Substitutions in a minibinder against a DinB-like protein

The target was a DinB-like domain-containing protein from Acidobacteriota, of which the sequence shown may be one domain.

Target: MTEALYTNTALRAWKLVIAQLDKMFSSMNDEELLREVAPGRNRVFYLMGHLTAVHDRLLPMLGLGERLHPELDDDFVTNADRVTADRVAPEAVRRAWSEVNARLTVAMAALPPEEWLKKHNAVSDEDFAKEPLRNRLSVLQTRTTHAGFHAGQIRLALTKG

Starting binder, 63 residues: MRRSRLDREDDEDYIAHLFLKALERGVSSLSEEDQEILLAAAERDQYYAVVFRQVLEAIRRSR

Structure prediction before any mutation:
Amino acid sequence: MTEALYTNTALRAWKLVIAQLDKMFSSMNDEELLREVAPGRNRVFYLMGHLTAVHDRLLPMLGLGERLHPELDDDFVTNADRVTADRVAPEAVRRAWSEVNARLTVAMAALPPEEWLKKHNAVSDEDFAKEPLRNRLSVLQTRTTHAGFHAGQIRLALTKG
Amino acid sequence: MRRSRLDREDDEDYIAHLFLKALERGVSSLSEEDQEILLAAAERDQYYAVVFRQVLEAIRRSR
Repeated sequence: MTEALYTNTALRAWKLVIAQLDKMFSSMNDEELLREVAPGRNRVFYLMGHLTAVHDRLLPMLGLGERLHPELDDDFVTNADRVTADRVAPEAVRRAWSEVNARLTVAMAALPPEEWLKKHNAVSDEDFAKEPLRNRLSVLQTRTTHAGFHAGQIRLALTKG
Repeated sequence: MRRSRLDREDDEDYIAHLFLKALERGVSSLSEEDQEILLAAAERDQYYAVVFRQVLEAIRRSR
């Protein structure tokens, strides 16, 4: 009972930031996605791909399944904006964003509350014994904070324009 | 068996753990390998570069 309240509280924060991002991305056409959040900074398009790829990594890390879009990492995670050519079209990134969010929404809701306090798949049993906060719930919170940072970048760019 | 440096570079939770350790105990508490992991993370993601700038600057000064 109490575990479910704590985990659902964390999931509500995640759902809120994802809904904010989804609303912002859906309000922009493909040309608007190419706008930089500030002069010389990442384009909104890059951040959409970046958040998609980073959230896709949660699937194996939280034990929720295999990656849906591992091909995005090269363009949107391991390289900075504009280092690679724009090899993935905005429509493909939007589709991936929607697919990853839909999979995570169902899978996270299905994960039992007690599993959120167990180790995630990227930490060893030995390291987890030393650092029990290296659990799935901590990963969810860190990704929520990360998504909130980028949502703030995008929101400020939109309000200025 | 030990995880490779590349495996840990993809572990966002490990990266968060290292930043917290550096904030609480200073960058000298991190191995050279772990310091390189944080620098690489900041090159890939402005979140790390901006939010943890002071840690990254301290690493650069110590090298």

The mostly helical site included histidines H50, H146 and H150, nearby F149 and Q153, and a stretch spanning H120, R134, V139, T142 and R143, with R57, V77 and T78 to one side. All structures and outcomes here are model predictions, unverified by experiment. Each design was made from and compared with the best so far, termed the working design.

Design 1. The predicted affinity conferred by D10E/Y48A fell far below that of the starting binder, and no reliable pose emerged. Binder D10, in helix 1, had formed a salt bridge with target R57, and Y48, in helix 4, a hydrogen bond to R143. Glutamate lengthened the acid and alanine removed the hydrogen-bonding group; either could have been responsible.

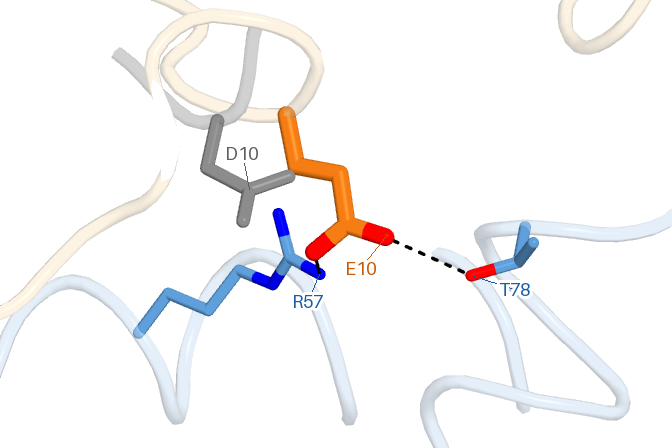
D10E near target R57 and T78, with the old side chain gray, the new one orange and target residues blue. Only one of the repeated predictions is pictured each time, with dashes for its possible hydrogen bonds; the text goes by what most predictions agree on, which may be fewer bonds.

Design 2. Introduced into the binder, D13K/Y47L severely compromised predicted affinity and left the pose uncertain. Binder D13, in helix 2, had hydrogen-bonded to target H120, rested against V139 and paired with R134, which lysine would probably repel. Leucine also removed the helix 4 ring that had lain against target T145, H146 and F149.

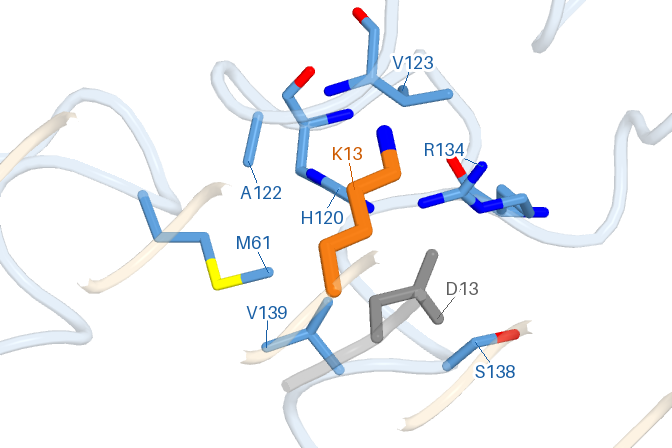
D13K, overlaid on the earlier pose, with target H120, R134 and V139.

Design 3. The D13L/A16S variant was predicted to bind far less tightly than the working design, with no dependable placement. Leucine resembled aspartate in shape but could not reproduce its polar bonds to target H120 and R134. Serine made position 16 in helix 2 more polar, where alanine had only grazed target T142.

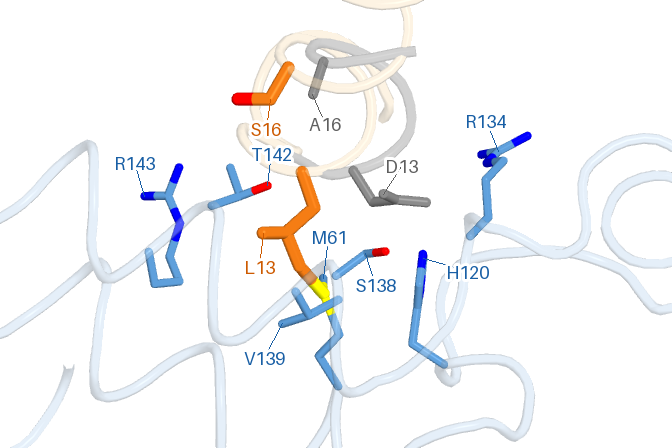
D13L/A16S with target H120, R134, V139 and T142.

Design 4. The modelled affinity with R44L/D45S trailed that of the working design by a wide margin, and the pose was unresolved. Binder R44, in helix 3, had leaned on target T78, while loop residue D45 had hydrogen-bonded to H50, H146 and H150. Short, neutral serine was probably a poor replacement for a carboxylate among these histidines.

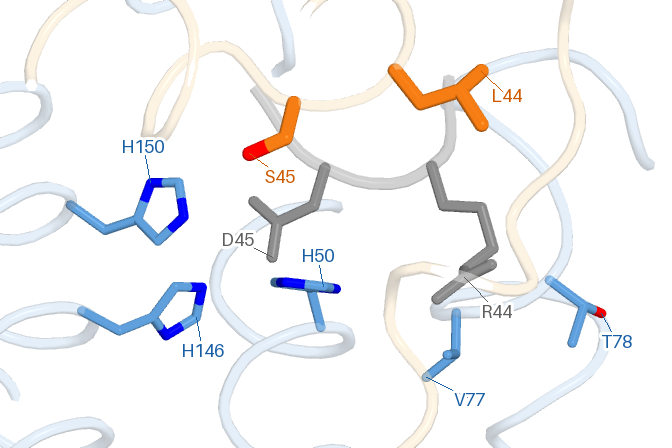
R44L/D45S with target H50, T78, H146 and H150.

Design 5. R3Q/Q46D improved predicted affinity and became the working design. Binder loop position 3 had no persistent target contact before or after. At the start of helix 4, D46 kept the glutamine's hydrogen bond to target Q153 and added a salt bridge with R41, a plausible source of the gain.

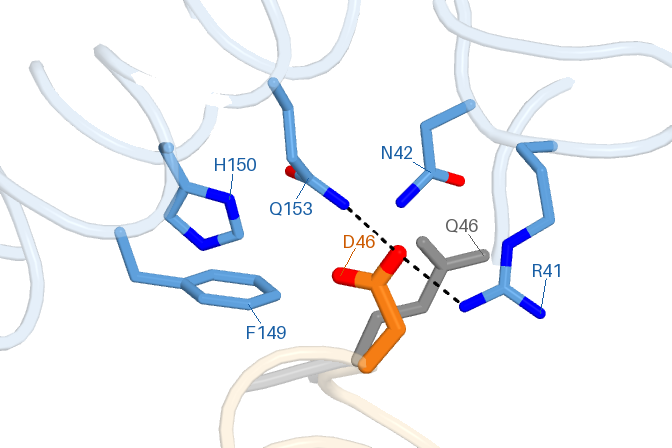
Q46D with target R41 and Q153.

Design 6. The R8H/D13A variant was expected to bind much more weakly than the working design and could not be placed reliably. Binder R8, in helix 1, had formed a salt bridge with target D127, which mostly neutral histidine would be unlikely to sustain. Alanine removed the carboxylate that had engaged target H120 and R134.

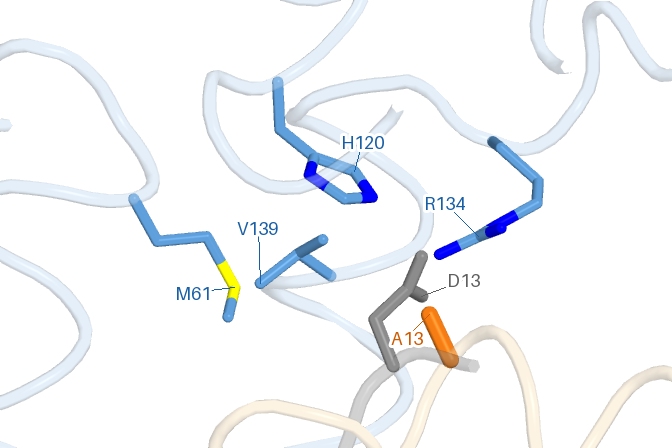
D13A, overlaid on the earlier pose, with target H120, R134 and V139.

Design 7. The affinity computed for D10E/D45V lay far below that of the working design, without a trustworthy pose. Binder D10 had by then been hydrogen-bonding to target R57 through its backbone, which glutamate could in principle also do. Valine, unable to hydrogen-bond to the target histidines as D45 had, was the likelier cause.

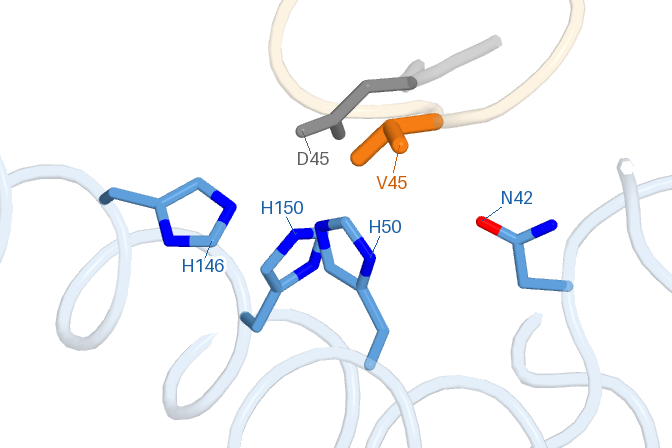
D45V with target H50, H146 and H150.

Design 8. With R8K/D10W, predicted affinity was roughly conserved, and the working design was kept. Binder K8 lost the salt bridge with target D127. W10 retained the backbone hydrogen bond to R57 and laid its ring against R57, V77 and T78. Loss and gain may have cancelled, or both may have mattered little.

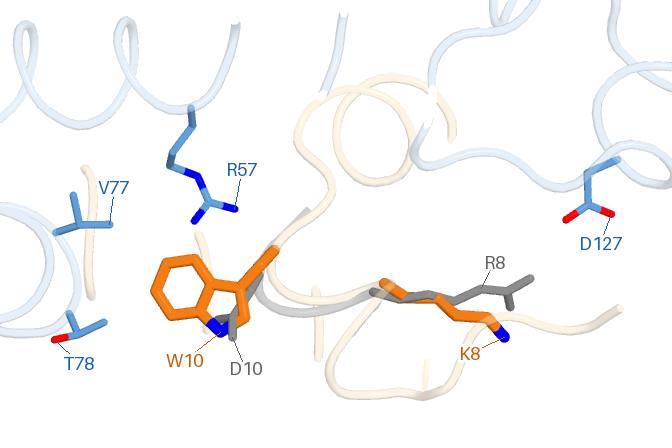
R8K/D10W with target R57, V77, T78 and D127.

Design 9. The Y14F/Y47H variant was predicted to bind less tightly than the working design. In binder helix 2, F14 lay against target R134 as tyrosine had. H47 kept target H146 and F149 but lost T145, suggesting that the smaller, more polar ring covered this surface less well.

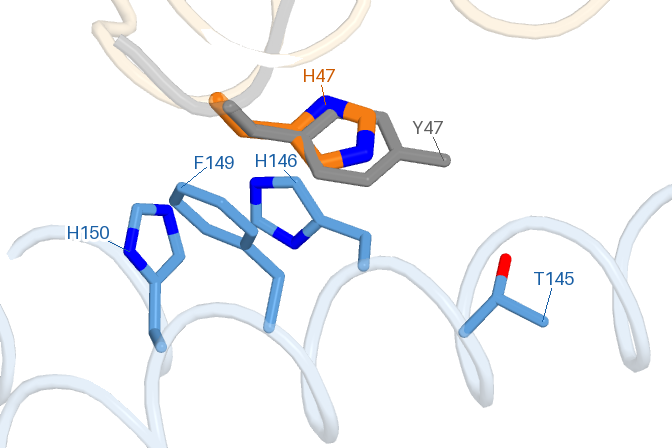
Y47H with target T145, H146 and F149.

Design 10. The predicted affinity conferred by D13E/D45Y trailed that of the working design badly. Binder E13 still bonded to target H120 and R134 but touched M61 instead of V139, and Y45 made no lasting contact. The binder shifted, gaining a salt bridge from E12 to target R143 but losing the binder-to-target contacts D11–R134, D46–Q153 and Y47–T145. Release of the histidines probably contributed.

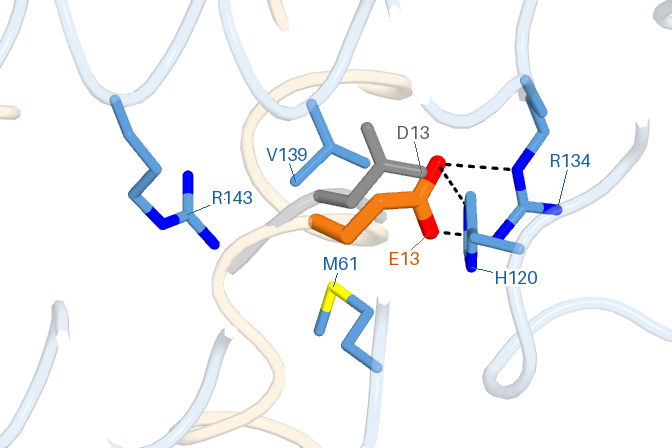
D13E with target M61, H120, R134 and V139.

Design 11. D13G/A16L sharply reduced modelled affinity. Binder L16 packed against target T142 more fully than alanine, but G13 no longer engaged H120, R134 or V139. The added packing apparently could not offset that loss, and glycine may also have loosened helix 2.

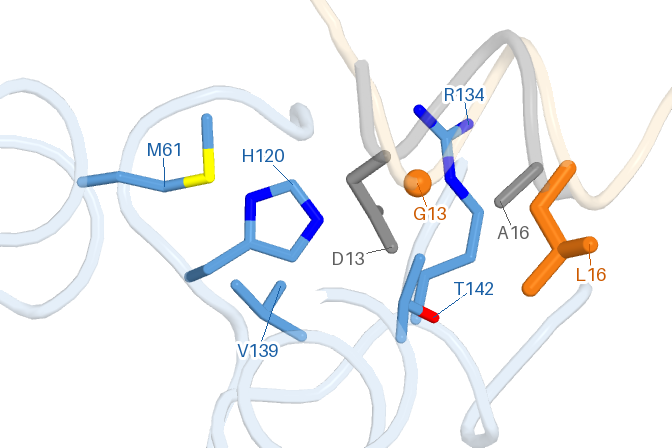
D13G/A16L with target H120, R134, V139 and T142.

Design 12. The D10F/E12P/H17W variant was predicted to bind more tightly and was carried forward. Binder F10 exchanged the backbone hydrogen bond for packing on target R57, V77 and T78. P12, at the start of helix 2, gave up a salt bridge with R57, kept R143 and reached M61. W17 only brushed E131, whereas histidine had rested on E131 and R134. Elsewhere, binder Q3 met target A122 and D46 lost R41. Nonpolar packing at positions 10 and 12 may have explained the gain, though neither was tested alone.

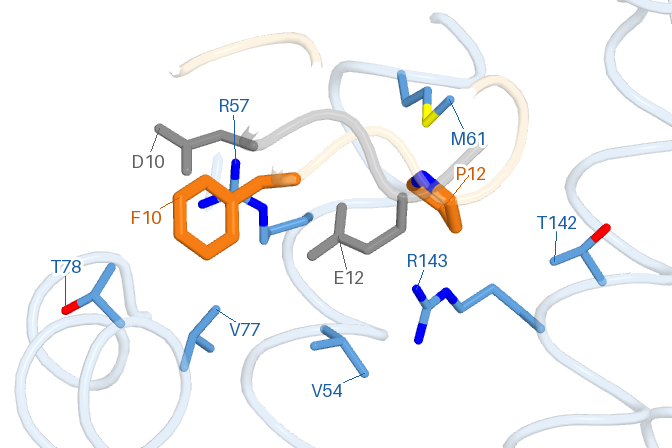
D10F/E12P with target R57, M61, V77, T78 and R143.

Design 13. The expected affinity with D11G/D45H/D46E was far lower than that of the working design, and no credible pose was found. Glycine removed the salt bridge from binder loop residue D11 to target R134, and glutamate lengthened the partner of Q153. Histidine put a bulkier, largely neutral ring where D45 had bonded to the target histidines, probably a poor fit.

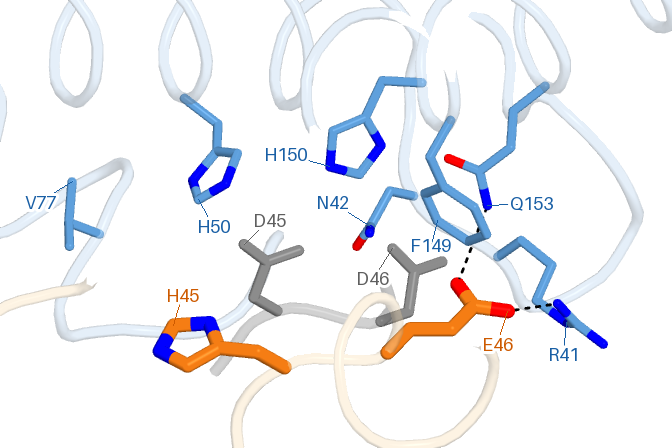
D45H/D46E with target H50, H150 and Q153.

Design 14. Introduced together, R44K/D46Y/Y48R greatly compromised predicted affinity, leaving the pose undetermined. Binder R44 had contacted target T78, D46 had bonded to Q153, and Y48 had only skimmed R143. Tyrosine may have crowded position 46, or R48 may have been repelled by R143.

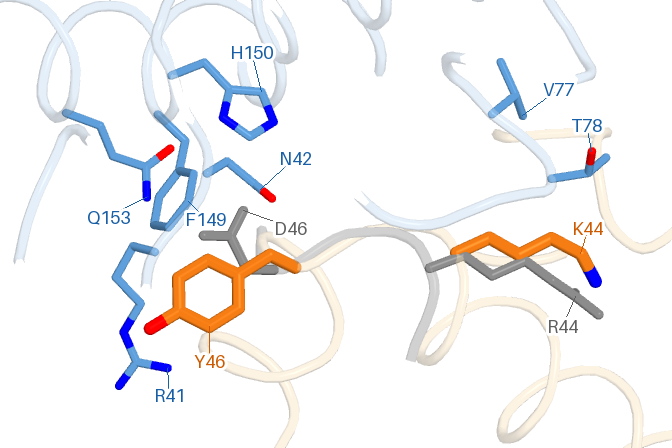
R44K/D46Y with target T78 and Q153.

Design 15. The F10L/D46P/Y47F variant was computed to bind far less tightly than the working design. Binder L10 kept target R57 and V77 but lost T78, and P46 traded the Q153 hydrogen bond for contact with H150. F47 kept H146 and F149 and added T145, while binder D7 gained a salt bridge with R57. These mixed changes did not clearly explain so large a drop.

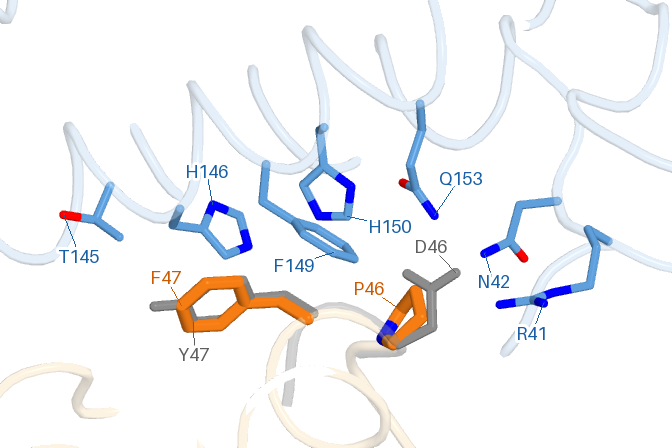
D46P/Y47F with target T145, H146, F149, H150 and Q153.

Design 16. The predicted affinity conferred by D11N/A16M exceeded that of the working design, and both substitutions were retained. Binder N11 replaced the R134 salt bridge with a hydrogen bond to the backbone of target A122, and M16 packed on T142, which alanine had scarcely reached. Binder W17 settled against R134 as Y14 left it, and Q3 stopped packing on A122. Either substitution could have supplied the gain.

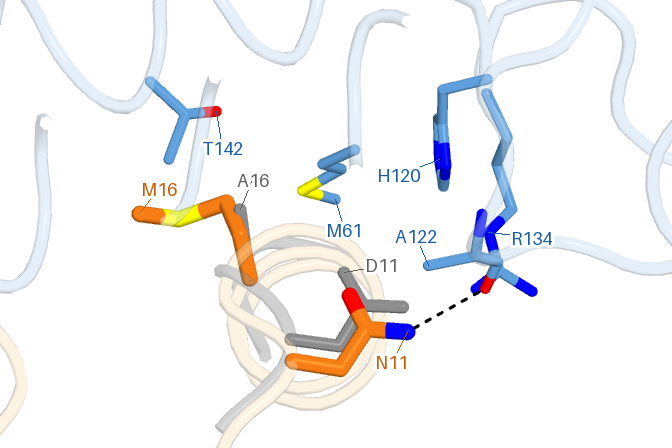
D11N/A16M with target A122, R134 and T142.

Design 17. D13Y/M16N/R44W markedly impaired predicted affinity and gave no reliable pose. Tyrosine replaced the compact acid beside target H120 and R134 with a bulky, neutral ring. Asparagine shortened the side chain that had covered target T142, and tryptophan added bulk near T78. Their effects could not be separated.

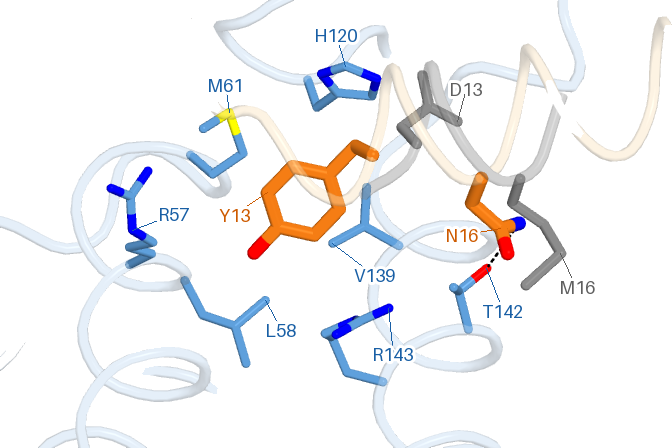
D13Y/M16N with target H120, V139, T142 and R143.

Design 16 was the best overall, carrying R3Q/D10F/D11N/E12P/A16M/H17W/Q46D. Its predicted affinity far exceeded that of the starting binder, and its interface was modelled with confidence.

Final binder: MRQSRLDREFNPDYIMWLFLKALERGVSSLSEEDQEILLAAAERDDYYAVVFRQVLEAIRRSR

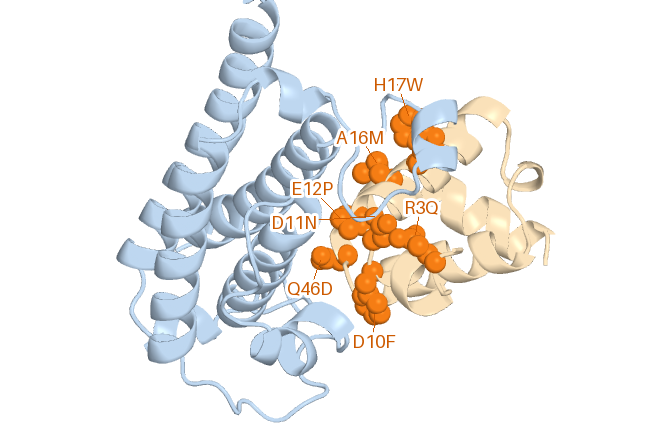
The final complex, with the target pale blue, the binder pale orange and side chains differing from the start as orange spheres.

The predictions most consistently favored aspartate at binder position 13, facing target H120 and R134, and at position 45, facing H50, H146 and H150. Every design replacing either fared far worse, even with glutamate at 13, although each also carried other substitutions.

Around these acids, the predictions favored nonpolar packing: an aromatic ring at binder position 10 on target V77 and T78, proline at 12 on M61 and R143, and methionine at 16 on T142. Binder Y47, V50 and V51 covered target F149, W17 lay on E131 and R134, and R44 on T78. Small polar side chains suited position 11, toward the A122 backbone, and position 46, toward Q153. The initial salt bridges from binder positions 10, 11 and 12 appeared dispensable. The predictions argued chiefly against altering D13 or D45 and, more tentatively, against a smaller side chain at 47 or replacing D46 with tyrosine, proline or glutamate.